Shaping a minibinder against the ParE2 toxin

The surface that the binder covers on ParE2, a toxin from Mycobacterium tuberculosis, is mostly helical, with a strand at one edge and a mix of aromatic, aliphatic and acidic side chains. The 75-residue minibinder meets it with its second and third helices. Every structure and every effect on binding described here is computed rather than measured.

Target sequence: MTRRLRVHNGVEDDLFEAFSYYADAAPDQIDRLYNLFVDAVTKRIPQAPNAFAPLFKHYRHIYLRPFRYYVAYRTTDEAIDILAVRHGMENPNAVEAEISGRTFE

Starting binder: HKSERHIKLVARYRELADEIARLAKEDPDNQILLEILSSLFERFAEKQDENLMEAVLKLLEQLLEKAKADHAARQ

Predicted structure:
């Protein structure tokens, strides 16, 4: 009945890069960014999986406002798959290629 | 060579290790989220980035305190 949460291993790398961006100038923003990520993946996405805008193909995304980072995800009948946390200014073709290669097998 | 701050941050992290493992086993969503932070702490420790080590450690401590309070409320 309830969908399982799955987080792709690449999300850790994405968060590593995002946290590293804030390291010297704004380390207190890391706390807020991670808590928004947690709220998105444990509450906002599961509560309304189809409410957020398409990204490409069958993937959707939700921005972690006021940050310009977004969570890319997809929903199957059995799971909510969290594929990526990326910056909105990144090249969309490069991000699409990376997300397309992120599988849970 | 590692600084005294680095050594103390690692010691604080190791004090949490058993509790992280226990709580991760009890809730699959907590498992995923705590394991991400543990991995990030270890990666920043390898790079000797003490500011990021401390930021991640504070997050770990906050989430563990919330998980402990939630368990106590269920008892």
């Amino acid at each position: 009945m309830t969908r399982r949460l799955r987080v792709h291993n690449g999300v850790e790398d994405d968060l590593f890069e995002a946290f590293s961006y804030y390291a010297d100038a704004a380390p207190d923003q890391i706390d807020r960014l991670y808590n928004l990520f947690v709220d998105a993946v444990t509450k906002r996405i599961p509560q309304a999986p189809n409410a957020f805008a398409p990204l490409f193909k069958h993937y959707r995304h939700i921005y972690l406002r006021p940050f310009r980072y977004y969570v890319a995800y997809r929903t199957t009948d059995e799971a909510i798959d969290i594929l990526a946390v990326r910056h909105g200014m990144e090249n969309p073709n490069a991000v699409e290629a990376e997300i397309s290669g992120r599988t849970f097998e | 060579h590692k600084s005294e701050r680095h050594i103390k941050l690692v010691a604080r992290y190791r004090e949490l290790a058993d509790e992280i493992a226990r709580l991760a086993k009890e809730d699959p969503d907590n498992q995923i989220l705590l394991e991400i932070l543990s991995s990030l702490f270890e990666r920043f420790a390898e790079k000797q980035d003490e500011n990021l080590m401390e930021a991640v450690l504070k997050l770990l401590e906050q989430l563990l305190e919330k998980a402990k309070a939630d368990h106590a409320a269920r008892q």

Each round applies swaps to the current lead, initially the starting binder. Round one makes L40->Y/R43->F/L52->V. In the binder's second helix, L40 rests on target E12, F16 and F19, while R43 touches F16 and forms salt bridges with E12 and D13. In its third helix, L52 meets target F19 and A23. The variant is predicted to bind far worse. No reliable pose emerges, so contacts cannot explain the loss.

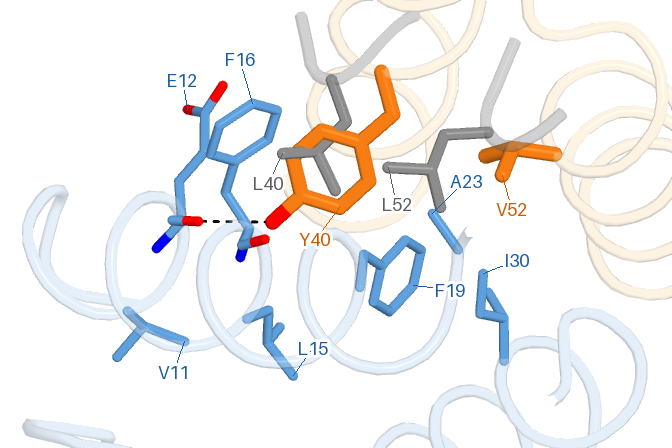
L40->Y and L52->V near target F16, F19 and A23, with old side chains gray, new ones orange and target residues blue. These views use one predicted model apiece and draw its polar contacts as dashes; some don't hold up in repeat predictions, and the text doesn't count them.

Round two, R43->L/L59->H, replaces that arginine and a third-helix leucine lying against target I30, D31 and Y34. Afterward, the modelled binder holds on slightly more tightly and becomes the current lead. L43 still touches target F16, and H59 hydrogen-bonds to target D31, perhaps offsetting the lost salt bridges.

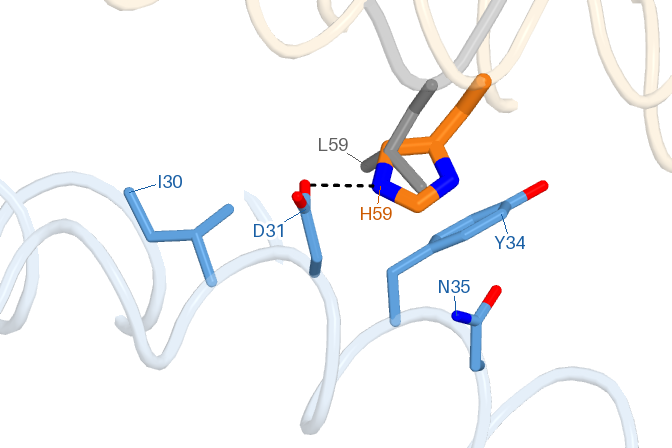
L59->H beside target D31 and Y34.

Round three is E35->Q/L52->A/L60->M. Binder E35 sits near the like-charged target E12, L52 touches target A23, and L60 has no lasting contact. Should the binder carry these swaps, its affinity is expected to fall. Q35 only grazes target E12 and A52 loses hold of A23, making the shortened side chain a plausible cause.

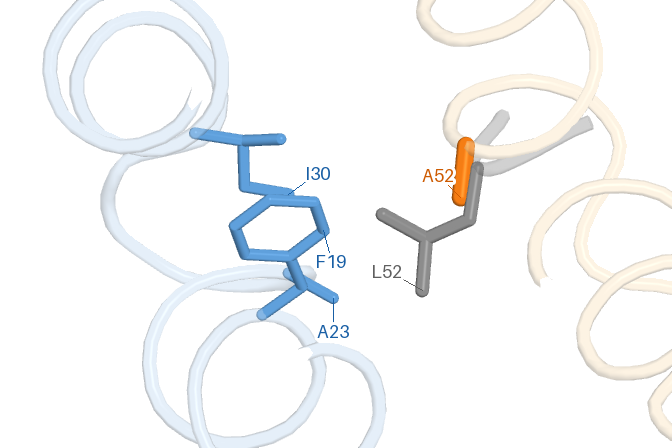
L52->A near target F19, A23 and I30.

Round four, L43->K/L52->A, changes the leucines on target F16 and A23. Predicted binding strength persists, and the current lead stays. K43 keeps target F16 and adds a salt bridge to D13, which may compensate for alanine's poor reach.

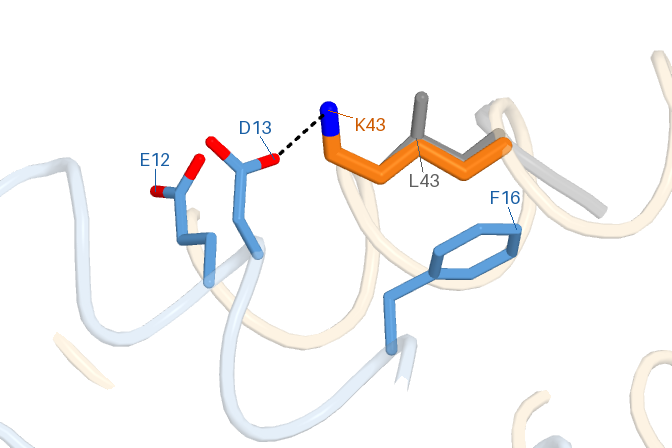
L43->K beside target E12, D13 and F16.

Round five, K2->Y/L60->M, alters a loop residue and a third-helix residue, neither in steady contact with ParE2. The variant is computed to bind about as well and is set aside. Neither replacement engages the target, which probably explains why.

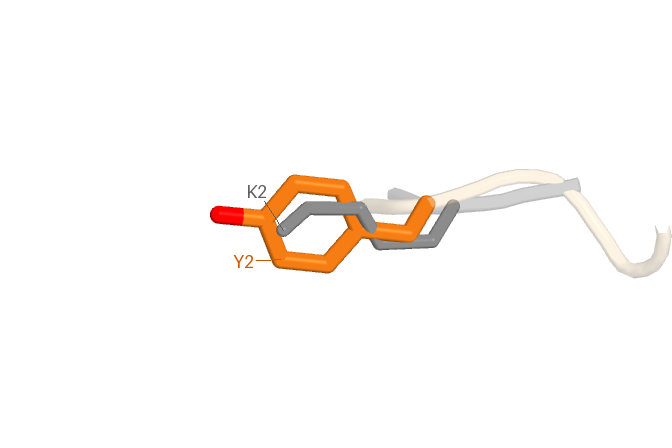
K2->Y, with no target residue close enough to draw.

In round six, I36->V/L43->K/L52->M replaces an isoleucine on target V7 and F37, along with the leucines on F16 and A23. The modelled grip is about as tight as that of the current lead, which remains. K43 pairs with target D13 and M52 spans target F19, A23 and I30, but the smaller V36 only skims the surface, so gains and losses may cancel.

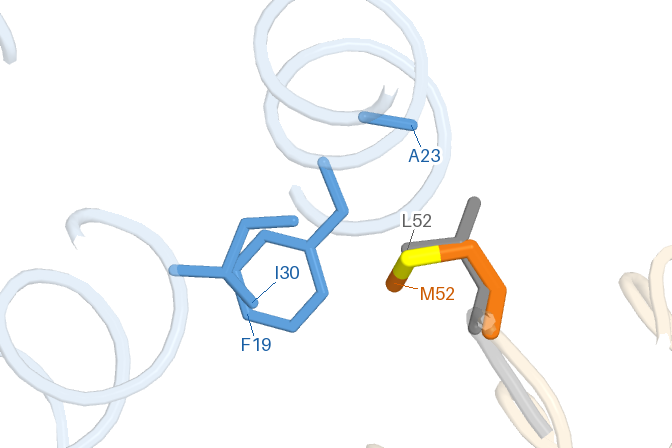
L52->M among target F19, A23 and I30.

Round seven, E35->Q/H59->L, removes the charge near target E12 and the histidine bonded to target D31. With both swaps, predicted affinity falls steeply. L59 touches target D31 and Y34 without a hydrogen bond, and binder S39 loses its bond to target E12. Giving up both polar links may account for the drop.

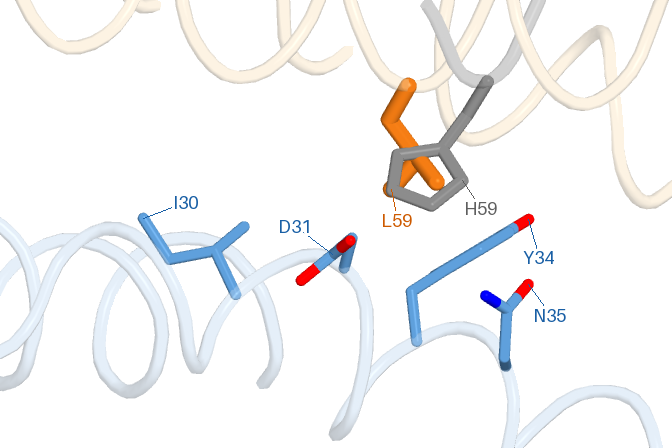
H59->L beside target D31 and Y34.

Round eight makes S39->N/F44->N in the second helix, where S39 bonds to target E12 and F44 lies on target F16 and F19. Computed binding strength shrinks greatly. N39 preserves the hydrogen bond, whereas N44 loses target F19, suggesting that a small amide is a poor substitute for an aromatic ring.

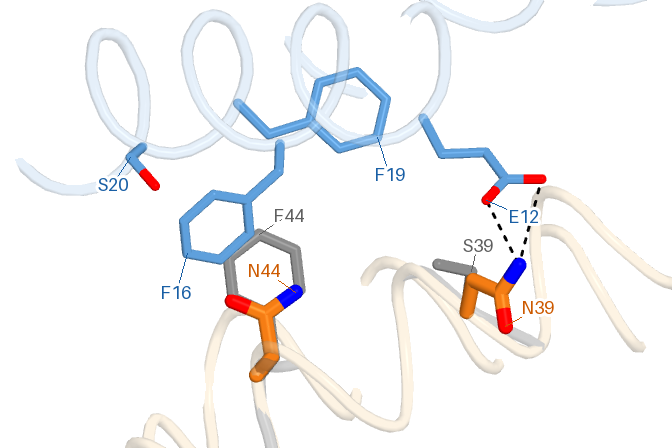
S39->N and F44->N facing target E12, F16 and F19.

Round nine, E35->F/L40->G, replaces the glutamate near target E12 and the leucine now nestled against target L15, F16 and F19. The variant is predicted to bind far worse. Its pose is uncertain, though glycine could both empty a hydrophobic contact and destabilize the helix.

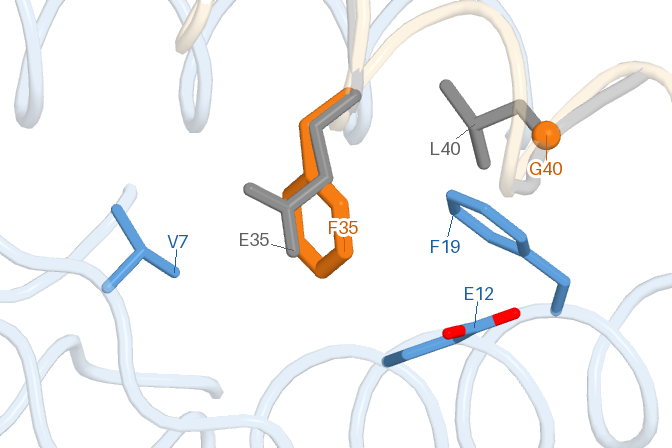
E35->F and L40->G near target V7, E12 and F19, with the old binder overlaid on the new pose.

Round ten, E35->Q/V56->I, changes the same glutamate and a third-helix valine with no stable contact. The binder is then expected to hold on slightly more tightly, and becomes the current lead. The longer I56 reaches target F19, while neutral Q35 presumably eases repulsion from target E12; either could help.

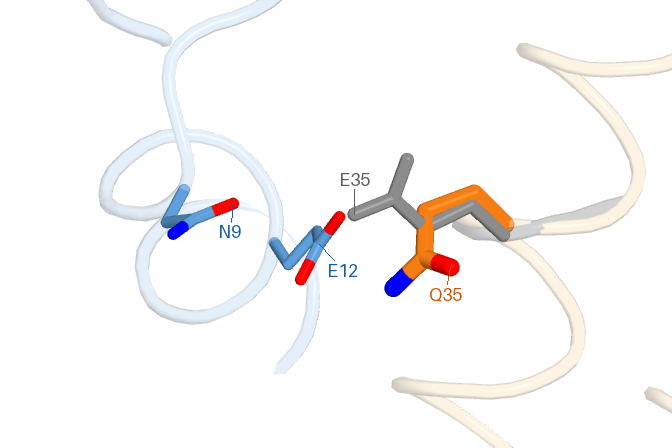
E35->Q near target N9 and E12.

Round eleven is L43->K/E46->A/H59->L. Binder L43 rests on target F16, E46 has no regular partner, and H59 bonds to target D31. With these swaps, predicted affinity rises, and all three are carried forward. K43 forms a salt bridge with target D13, L59 lies on target D31 and Y34, and binder Q62 gains a hydrogen bond to target N35. Unlike in round seven, binder S39 keeps its bond, so the surrounding polar links may make the histidine dispensable.

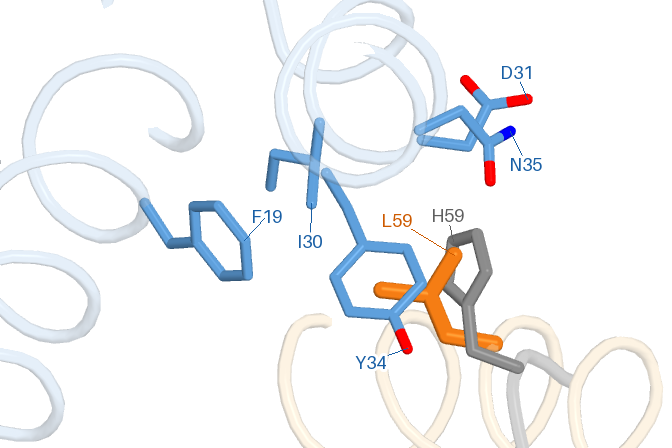
H59->L near target D31, Y34 and N35.

Round twelve, L52->A/A69->E, alters the leucine on target A23 and an alanine outside the interface. Modelled binding strength shrinks sharply. A52 merely brushes target A23 and I30, E69 finds no partner, and the bond to target N35 disappears. Lost packing is a likely contributor, although round four suggests that its cost depends on context.

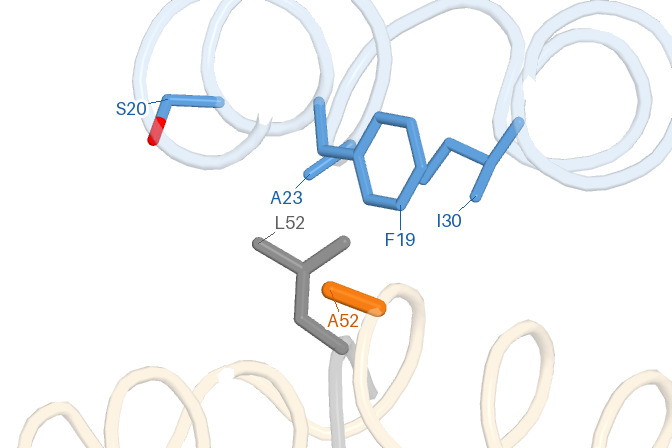
L52->A facing target F19, A23 and I30.

Round thirteen makes R14->K/D29->T. Binder R14, in the first helix, does not engage ParE2, and D29 grazes target L5 and T42. The variant is predicted to bind about as well and is not retained. K14 remains unengaged and T29 just brushes target T42, consistent with peripheral roles.

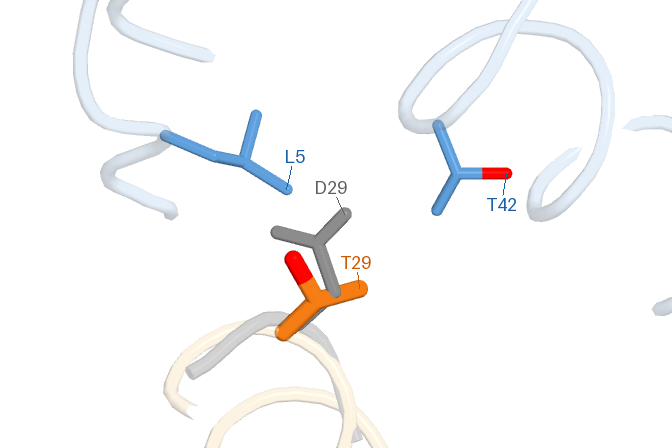
D29->T near target L5 and T42.

Round fourteen, S39->N/L52->Q, changes the serine bonded to target E12 and the leucine on target A23. Afterward, the computed hold is far looser. Both contacts survive, but binder I32 and I36 lose packing around the target strand. A polar group at a hydrophobic site, or extra bulk at position 39, may shift the binder.

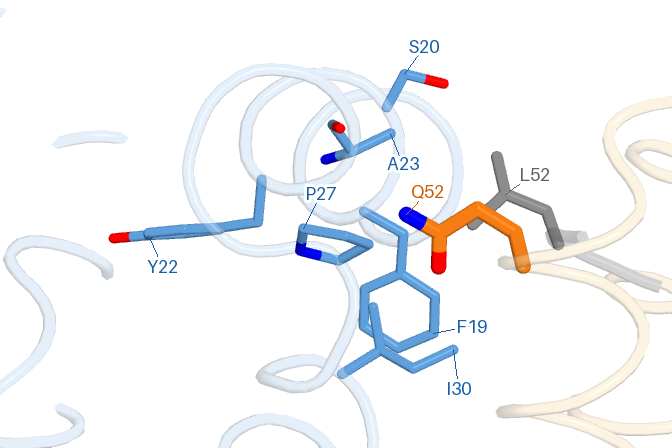
L52->Q among target F19, A23 and I30.

Round fifteen, L40->Q/F44->V, replaces two residues that together cover target L15, F16 and F19. Should the binder carry both, its affinity is expected to plunge. Q40 hydrogen-bonds to the backbone of target E12 and F16, but neither new residue packs against F19. Those bonds apparently cannot repay the lost hydrophobic burial.

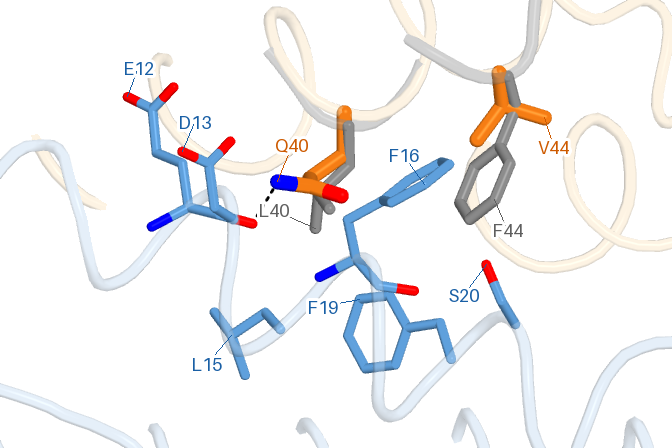
L40->Q and F44->V facing target L15, F16 and F19.

The best design comes from round eleven. It differs from the start by E35->Q/R43->K/E46->A/V56->I and is predicted to bind far better, with a confidently modelled interface.

Final binder: HKSERHIKLVARYRELADEIARLAKEDPDNQILLQILSSLFEKFAAKQDENLMEAILKLLEQLLEKAKADHAARQ

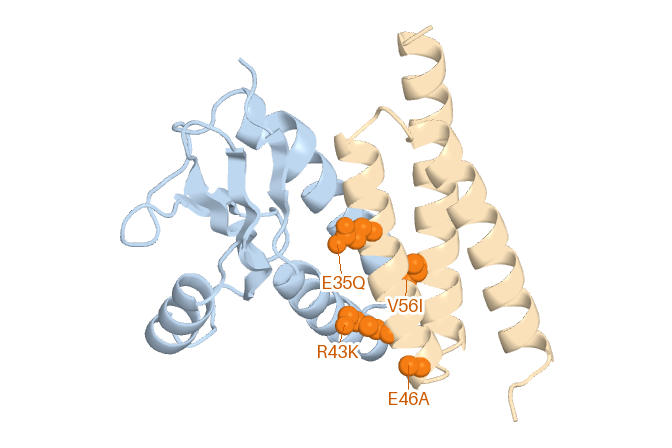
The final complex, with the target pale blue, the binder pale orange and side chains that differ from the start as orange spheres.

The predictions favor a hydrophobic center over target L15, F16, F19 and A23, supplied by binder L40, F44, I56 and a long nonpolar residue at 52. Binder I32, L33, I36, L37 and L59 extend this cover toward the target strand and the helix bearing Y34. Around it, they favor serine at 39 and neutral glutamine at 35 for target E12, lysine at 43 for target D13, and glutamine at 62 for target N35. Because swaps always come in groups, these individual preferences remain inferences. The clearest things to avoid are small or polar replacements at binder positions 40, 44 and, less consistently, 52; asparagine at 39 and tyrosine at 40 also appear only in variants predicted to bind far worse.